# Substitutions in a minibinder against translation machinery-associated protein 22

The surface this binder covers on translation machinery-associated protein 22 is built from helices and neighboring loops, with a mixture of charged and nonpolar side chains. The binder has 79 residues, arranged as two helices joined by a loop.

Target sequence: MCVVFAGGASASSKTEEVKRLPGGKLKKKDKQEVIIEKIVRNKRKCVTVVKGLDLFGVKLSDASKKLGKKFATGASVVKGPTEKEQIDVQGDISYDVVDFITATWPDVPESAVYFIEDGRKVAAA

Starting binder: NLLLKIIIIYYYYILYYYLKILEKIIERIMKIIDKIKDIEENEETDEIYDKLSKKKHILSKIRLILRRFIRILERFLAQ

Modelled complex:
């Protein structure tokens, strides 16, 4: 059994962000980072998912248009399982997109970009 | 110091040259992958697709690392 939520008491007395608000859900600030993940749809089709650009103030509709044009492929804004919007770009371009993102949106630093490899978050830099 | 900068300029030139070669190789592999992406799926063509995709993935990671290193050299040379 590996599913355990532990409230971390790290730098302050906030040990469990989930219970900050009475009668409501956890109100926590999303960490500003860009997550890039390759998802294989079938043997020959995959999608590069880009999450988190909106956390840096980037309009996702504009970003998807630019990504599609840059890589000559289909790109669209879709809603992920957690209701957060993301950009699906057709093809295996995860490493190619990092330089494009940091060059196109200077507010997104290289240090904030991560890949998902084998289910683990890995720093792009 | 001047000698260090001269050495760094030399390495920058060499690395940039190799980066351009790597970019061309990746482009060619991507074109081949795109051509076989929609052809009939069978054991042979799936194996070729998988090998090329893994090769492109590795080379793309190498390109990213090389560009990061070149960018560091560029910052140093820009003073």
């Amino acid at each position: 059994m590996c599913v355990v939520f532990a409230g971390g008491a790290s730098a302050s007395s906030k040990t469990e962000e989930v219970k900050r608000l009475p009668g409501g859900k956890l109100k926590k600030k999303d960490k500003q980072e860009v997550i890039i993940e390759k998802i294989v749809r079938n043997k020959r089709k995959c999608v590069t998912v880009v999450k988190g650009l909106d956390l840096f103030g980037v309009k996702l509709s504009d970003a998807s248009k630019k990504l599609g044009k840059k890589f000559a492929t289909g790109a669209s804004v879709v809603k992920g399982p957690t209701e957060k919007e993301q950009i699906d770009v057709q093809g295996d371009i995860s490493y190619d997109v990092v330089d494009f993102i940091t060059a196109t949106w200077p507010d997104v630093p290289e240090s904030a970009v991560y890949f998902i490899e084998d289910g683990r978050k890995v720093a792009a830099a | 110091n001047l000698l260090l900068k001269i050495i760094i300029i030399y390495y920058y030139y060499i690395l940039y040259y190799y980066l351009k070669i790597l970019e061309k190789i990746i482009e060619r592999i991507m074109k081949i992958i795109d051509k076989i992406k929609d052809i009939e799926e069978n054991e042979e063509t799936d194996e070729i697709y998988d090998k090329l995709s893994k090769k492109k993935h590795i080379l793309s990671k190498i390109r990213l690392i090389l560009r990061r290193f070149i960018r560091i050299l560029e910052r140093f040379l820009a003073q």

All structures and changes in binding described here are computed, and none has been checked by experiment. Each round alters the best design so far, initially the starting binder, whose placement on the target is too uncertain to assign contacts.

## Round 1: asparagine 42 to aspartate

Is the binder improved by placing a negative charge in its loop?

Prediction: It appears not; little changes. Its placement stays uncertain, and Asn42 is retained.

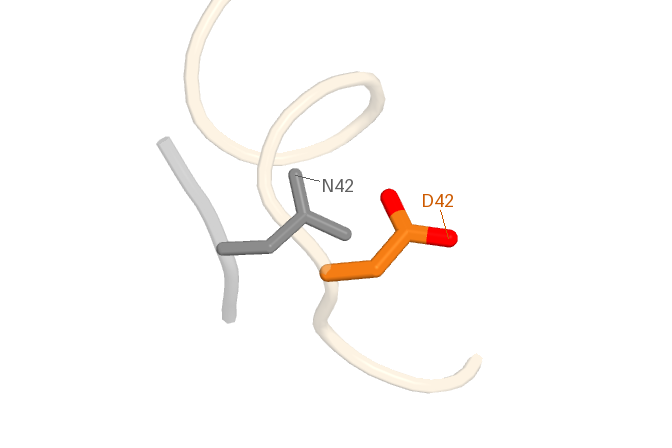
Asparagine 42 to aspartate, with the old side chain gray and the new one orange; target residues, blue in close-ups, are too distant to appear. These views use one predicted model apiece and draw its polar contacts as dashes; only those that persist from model to model count as bonds in the text.

## Round 2: histidine 57 to tryptophan

Suppose this larger ring is introduced into the binder's second helix. What happens to binding?

Prediction: It probably weakens. No dependable arrangement emerges to explain why.

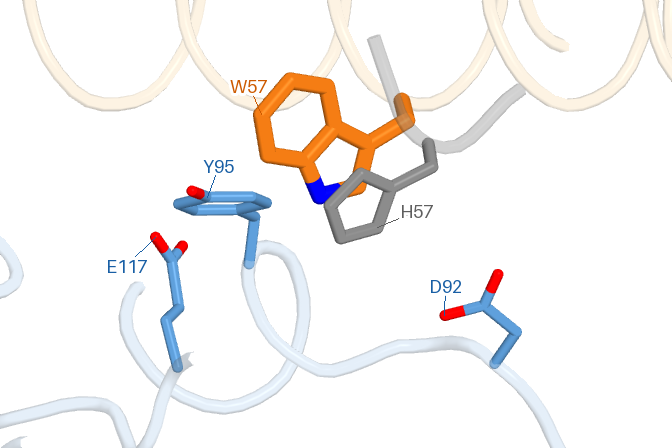
Histidine 57 to tryptophan, with target Asp92, Tyr95 and Glu117.

## Round 3: threonine 45 to serine, arginine 68 to valine

Do these smaller side chains in the second helix improve binding?

Prediction: No, they make it worse. The binder still lacks a clear position, and this round alone cannot separate their effects.

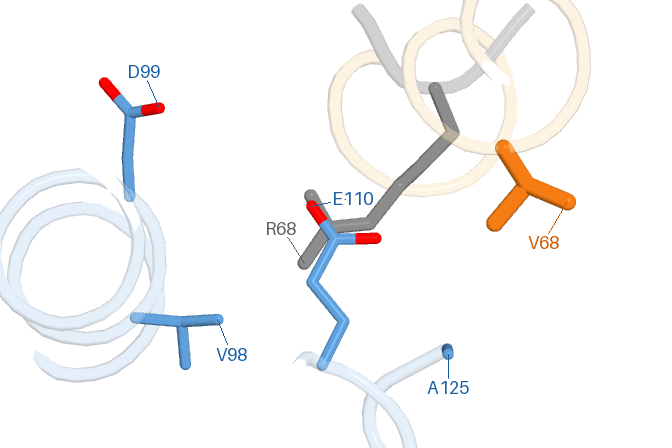
Arginine 68 to valine, with target Val98, Asp99, Glu110 and Ala125.

## Round 4: aspartate 38 to proline, aspartate 46 to threonine

Would replacing an acidic residue in each helix strengthen the binder's grip?

Prediction: No, it weakens the grip, and the placement remains unresolved. Proline may disturb the first helix's end, though either substitution could be responsible.

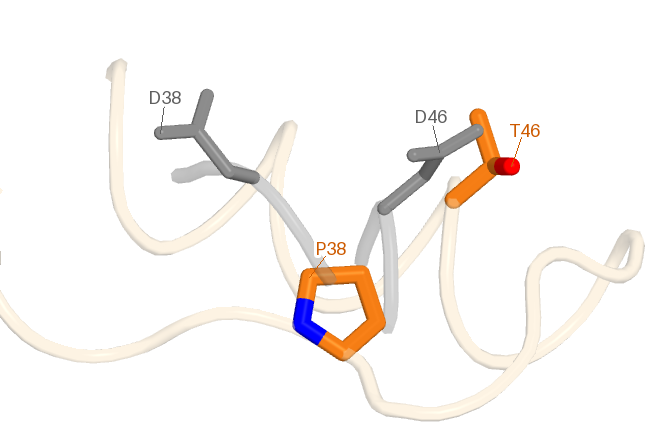
Aspartate 38 to proline and aspartate 46 to threonine, with the old binder overlaid on the new pose.

## Round 5: lysine 37 to glutamate

Does reversing this charge in the first helix weaken binding?

Prediction: Yes, it does. There are no trustworthy contacts to suggest a cause.

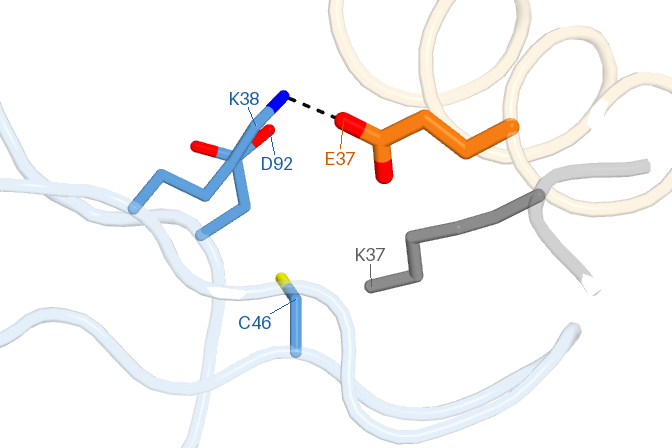
Lysine 37 to glutamate in an overlay, with target Lys38, Cys46 and Asp92.

## Round 6: asparagine 42 to glutamate, arginine 68 to histidine

Is the binder improved by these substitutions in its loop and second helix?

Prediction: It appears not; binding is about the same, and the binder's position is still undefined.

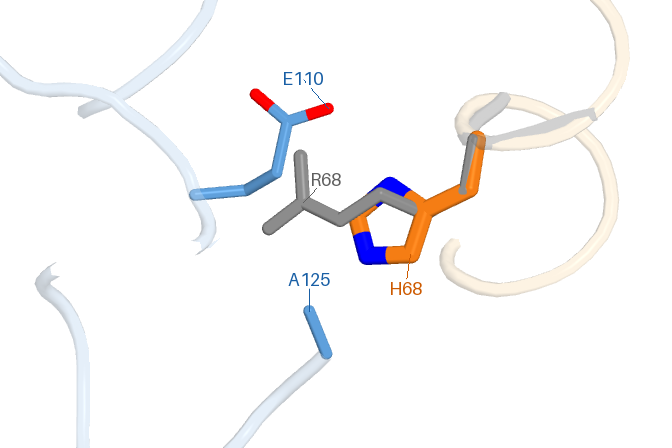
Arginine 68 to histidine in an overlay, with target Glu110 and Ala125.

## Round 7: aspartate 46 to glutamate

Suppose this acidic side chain in the second helix is lengthened. How does binding respond?

Prediction: It probably weakens, for no visible structural reason. The starting binder remains the best design so far.

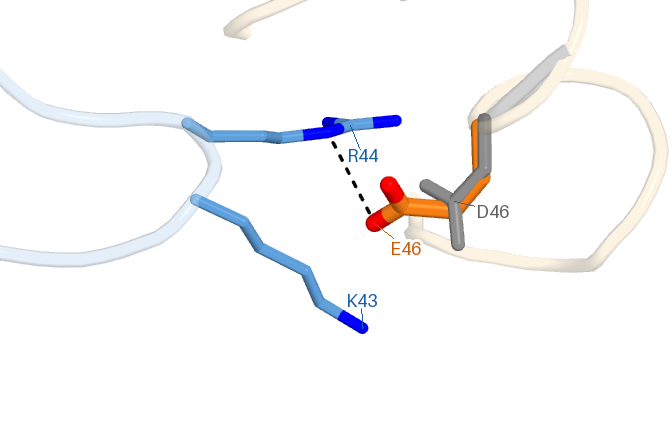
Aspartate 46 to glutamate in an overlay, with target Lys43 and Arg44.

## Round 8: arginine 68 to valine

Binder Arg68, in the second helix, has no established partner. Does valine alone improve binding?

Prediction: Yes, greatly, and it is carried forward. The binder now takes a definite position, with Val68 against target Glu110. Although arginine could attract that glutamate, a compact nonpolar side chain may fit this spot better. The comparison with round 3 suggests that serine at binder position 45 cancels the benefit.

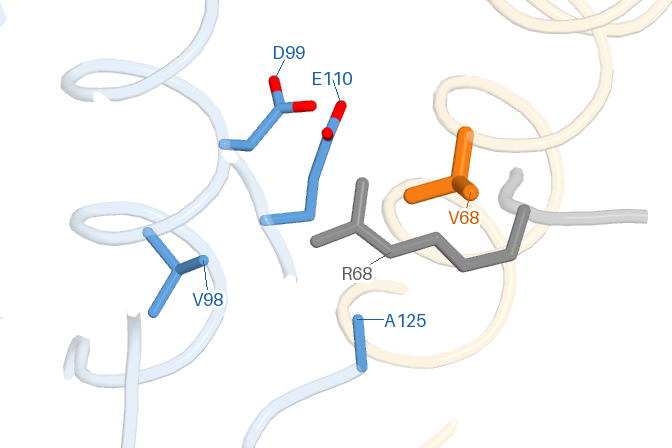
Arginine 68 to valine, with target Val98, Asp99, Glu110 and Ala125.

## Round 9: lysine 37 to glutamate

Binder Lys37 now grazes target Arg44. Would glutamate strengthen the grip?

Prediction: No, it weakens it sharply, and the placement becomes uncertain. Despite the prospect of pairing opposite charges, glutamate is unfavorable here as in round 5; the contacts do not explain why.

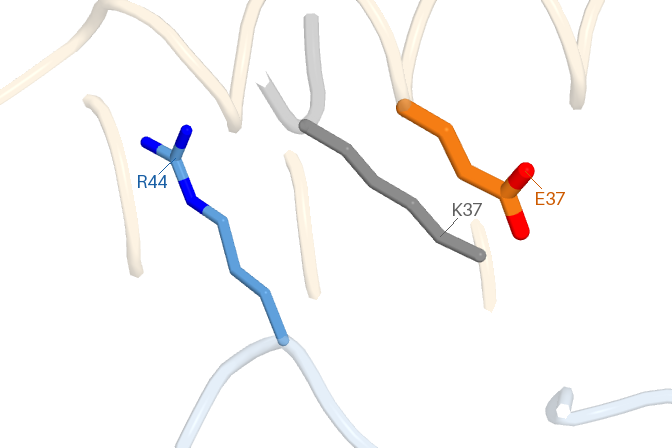
Lysine 37 to glutamate, overlaid on the earlier pose beside target Arg44.

## Round 10: isoleucine 39 to methionine, arginine 71 to lysine

The backbone of binder loop residue Ile39 hydrogen-bonds to target Arg44. Binder Arg71, in the second helix, hydrogen-bonds to target Thr102 and forms a salt bridge with Glu110. Do these substitutions weaken binding?

Prediction: Yes, severely. The binder loses its defined position. Methionine might reshape the loop, and lysine offers fewer hydrogen-bonding options, but neither is tested alone.

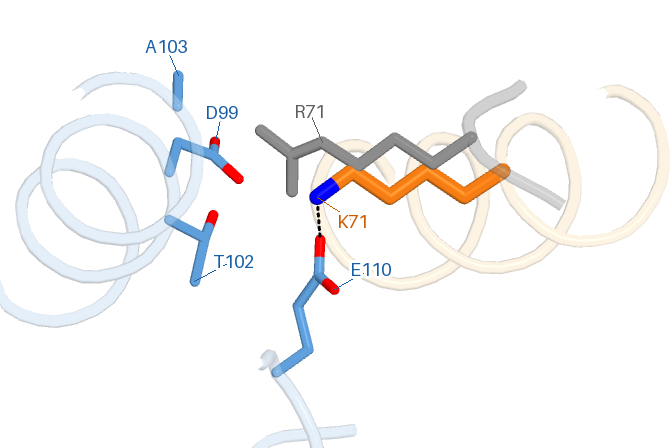
Arginine 71 to lysine, with target Asp99, Thr102, Ala103 and Glu110.

## Round 11: isoleucine 26 to glycine, serine 60 to threonine

Ile26 in the binder's first helix brushes target Asp96, while Ser60 in its second hydrogen-bonds to it. Is the binder improved by replacing both?

Prediction: It appears not; binding worsens greatly, with no reliable placement. Glycine may destabilize the helix, or threonine's extra methyl group may crowd the hydrogen bond.

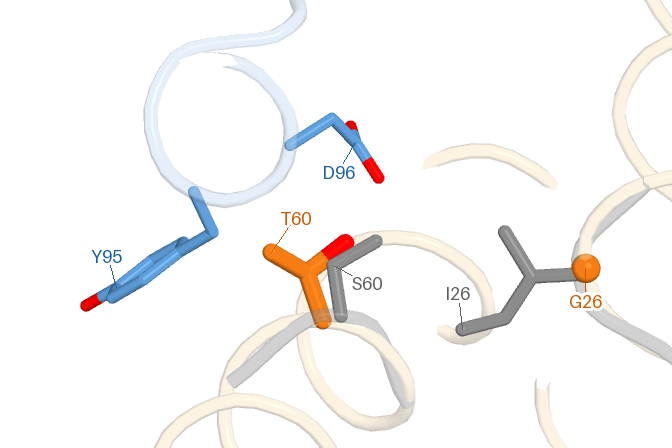
Isoleucine 26 to glycine and serine 60 to threonine in an overlay, with target Tyr95 and Asp96.

## Round 12: tyrosine 49 to phenylalanine, arginine 71 to lysine

In the binder's second helix, Tyr49 rests against target Arg44, and Arg71 engages target Thr102 and Glu110. Suppose both are replaced. What happens to binding?

Prediction: It likely improves, and both substitutions are kept. Phe49 still lies against Arg44, so the hydroxyl seems dispensable. Lys71 retains only the salt bridge, while binder Arg67 picks up bonds to Thr102 and Glu110, perhaps compensating. Binder Glu41 loses its salt bridge to Arg44. Neither substitution earns sole credit, but methionine now looks the likelier problem in round 10.

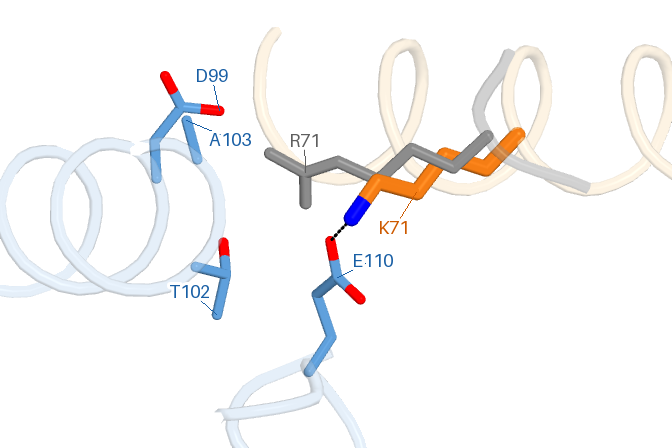
Arginine 71 to lysine, with target Asp99, Thr102, Ala103 and Glu110.

## Round 13: histidine 57 to arginine, leucine 64 to tyrosine

Both second-helix residues touch target Tyr95, and Leu64 also nestles against target Val98, Asp99 and Ala125. Does this pair improve binding?

Prediction: No, it makes binding worse. Arg57 keeps the Tyr95 contact and pairs with target Asp92, but approaches the target's positive Lys38. Tyr64 hydrogen-bonds to the backbone of target Ala124. The binder shifts: its Met30 leaves target Phe71, and backbone bonds to target Arg44 pass from its Ile36 and Ile39 to Glu43 and Glu44. Tyrosine's bulk may force this rearrangement.

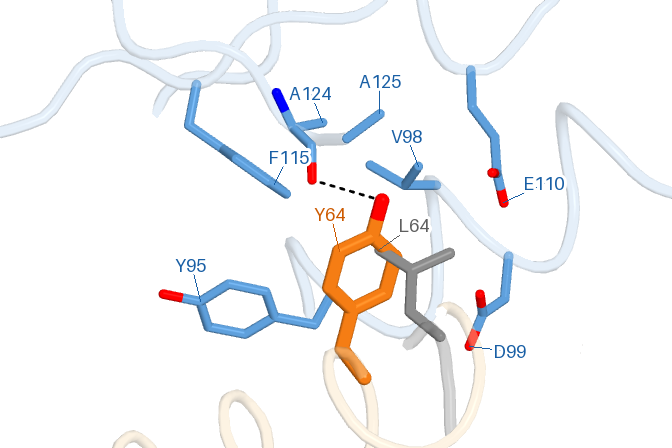
Leucine 64 to tyrosine, with target residues including Tyr95, Val98, Asp99 and Ala124.

## Round 14: aspartate 50 to tryptophan, serine 60 to aspartate

In the binder's second helix, Asp50 has no lasting target contact, and Ser60 bonds to target Asp96. Would these substitutions strengthen the grip?

Prediction: No, it becomes far weaker, with no settled position. Asp60 plausibly repels Asp96, although the bulky tryptophan may contribute.

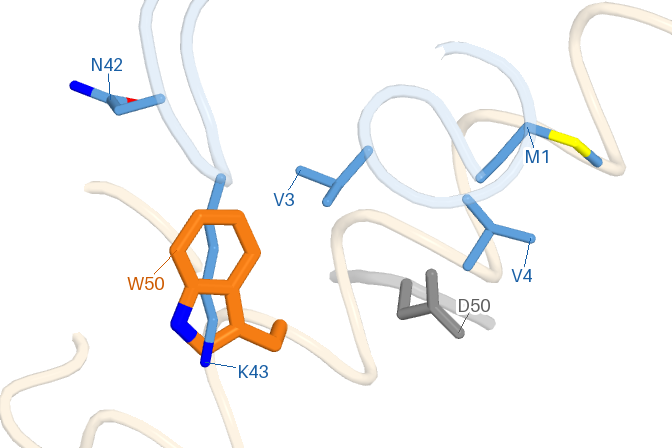
Aspartate 50 to tryptophan in an overlay, with target Met1, Val3, Val4, Asn42 and Lys43.

## Round 15: serine 60 to lysine, lysine 71 to arginine

Binder Ser60 bonds to target Asp96, and binder Lys71 pairs with target Glu110. Does replacing them weaken binding?

Prediction: Yes, greatly, even though Lys60 forms a salt bridge with Asp96 and Arg71 adds a hydrogen bond to target Thr102. The binder moves, gaining other salt bridges but losing the links from its Met30, Ile39 and Lys56 to target Phe71, Arg44 and Asp92, respectively. Lysine may be too long for position 60, though its effect is not isolated.

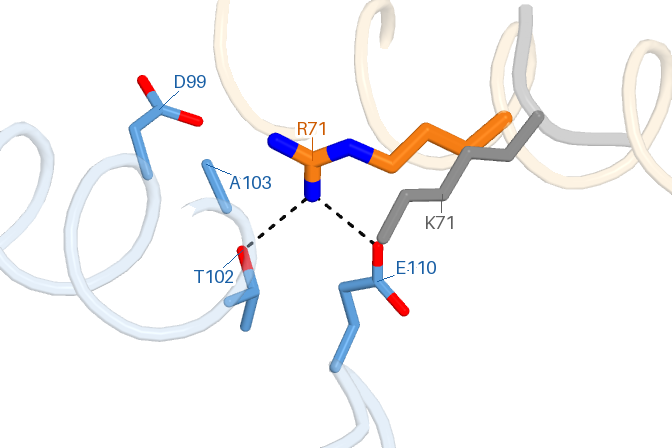
Lysine 71 to arginine, with target Asp99, Thr102, Ala103 and Glu110.

## Round 16: leucine 64 to tyrosine

Binder Leu64 sits among target Tyr95, Val98, Asp99 and Ala125. Is the binder improved by tyrosine alone?

Prediction: It appears not; binding worsens sharply. Tyr64 reaches target Phe115 and bonds to the Ala124 backbone, but leaves Asp99. The Phe71 contact and Arg44 bonds are disturbed as in round 13, suggesting that the ring displaces the binder. Arg57 may soften the damage in that earlier pairing.

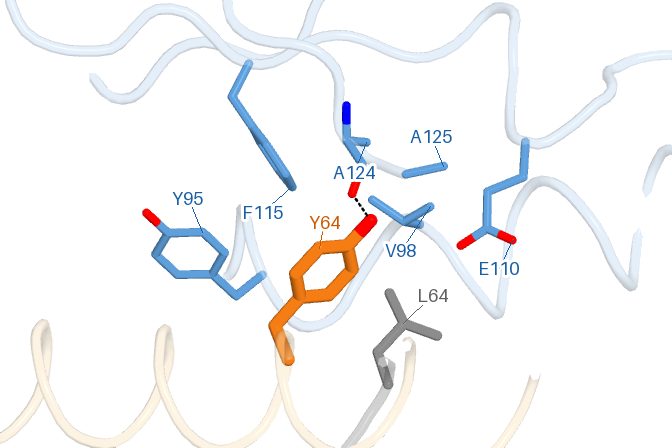
Leucine 64 to tyrosine in an overlay, with target residues including Tyr95, Val98, Phe115 and Ala124.

## Round 17: isoleucine 36 to valine, lysine 61 to glutamate

Ile36 in the binder's first helix bonds through its backbone to target Arg44; Lys61 in the second leans on target Tyr95. Suppose both are substituted. What becomes of binding?

Prediction: It probably weakens greatly, and the placement turns uncertain. Glutamate may be repelled by this acidic target helix, though valine could also matter.

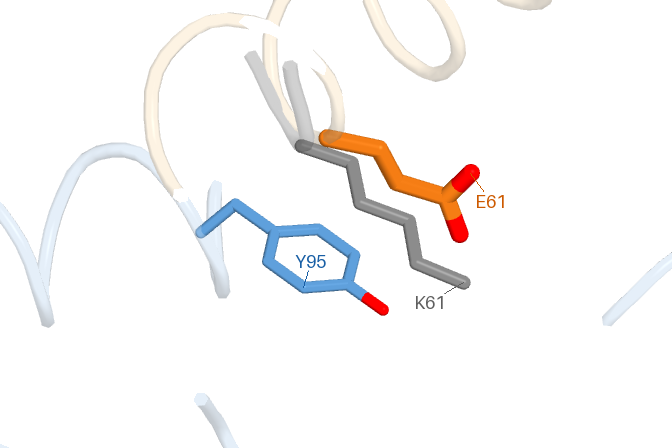
Lysine 61 to glutamate in an overlay, with target Tyr95.

## Round 18: aspartate 50 to glutamine

Binder Asp50 has no consistent partner on the target. Does a longer, neutral side chain improve binding?

Prediction: No, it makes binding much worse. Gln50 hydrogen-bonds to the backbone of target Lys43, while binder Leu64 loses contact with target Asp99. These changes hardly explain so large a loss. Aspartate's charge may complement target Lys43 and Arg44 from a distance, which would also fit round 14.

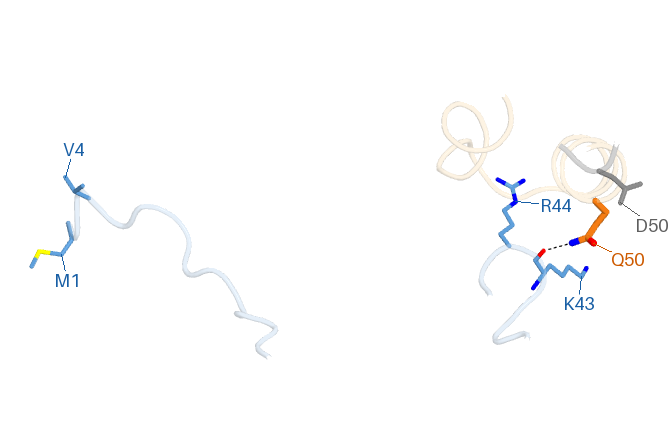
Aspartate 50 to glutamine, with target Met1, Val4, Lys43 and Arg44.

## Round 19: lysine 71 to arginine, isoleucine 72 to arginine

Binder Lys71 pairs with target Glu110, while its helix neighbor Ile72 makes no persistent target contact. Does arginine at both positions weaken binding?

Prediction: No, it strengthens it, and both are kept. The binder shifts, and Arg71 engages target Thr102 as well as Glu110, while binder Arg67 releases both. Arg72 finds no steady partner but might suit the nearby acidic surface. The gain cannot be assigned to either alone.

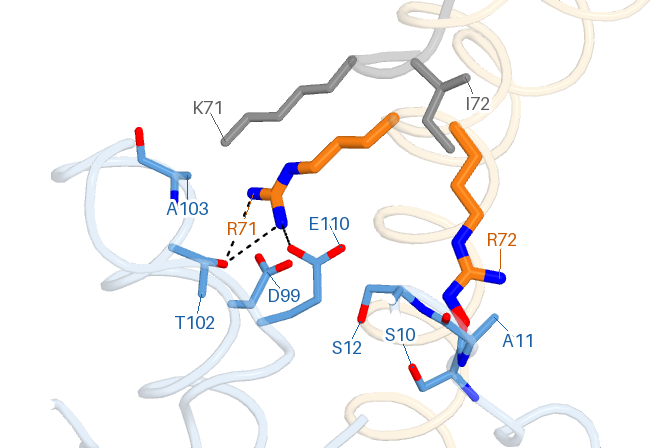
Lysine 71 to arginine and isoleucine 72 to arginine, with target residues including Asp99, Thr102 and Glu110.

## What does this target want from a binder?

The best design overall comes from round 19 and is predicted to bind far better than the start. It carries tyrosine 49 to phenylalanine, arginine 68 to valine and isoleucine 72 to arginine.

Final binder: NLLLKIIIIYYYYILYYYLKILEKIIERIMKIIDKIKDIEENEETDEIFDKLSKKKHILSKIRLILRVFIRRLERFLAQ

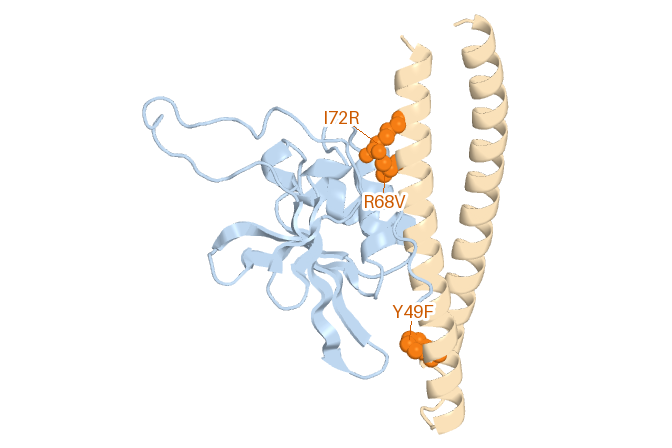
The final complex, with the target pale blue, the binder pale orange and side chains that differ from the start as orange spheres.

The predictions favor a second helix with modestly sized side chains at the center of the interface: Ser60 bonding to target Asp96, Leu64 against target Tyr95 and Val98, and Val68 against target Glu110. Around them, the binder's positive Lys56, Arg63, Arg67 and Arg71 meet the target's acidic Asp96, Asp99 and Glu110. Binder His57 and Lys61 rest on target Tyr95, and binder Met30 on target Phe71.

Target Arg44 provides another anchor. The binder surrounds it with the backbones of Ile36 and Ile39, the hydroxyl of Thr45, acidic Glu41 and Asp46, and the aromatic ring of Phe49.

The predictions disfavor tyrosine at binder position 64, glutamate at 37, serine at 45 and glutamine at 50. Every replacement of Ser60 also fares poorly, though always alongside another substitution. An added hydrogen bond or salt bridge does not ensure better predicted binding, particularly when existing contacts are lost in exchange.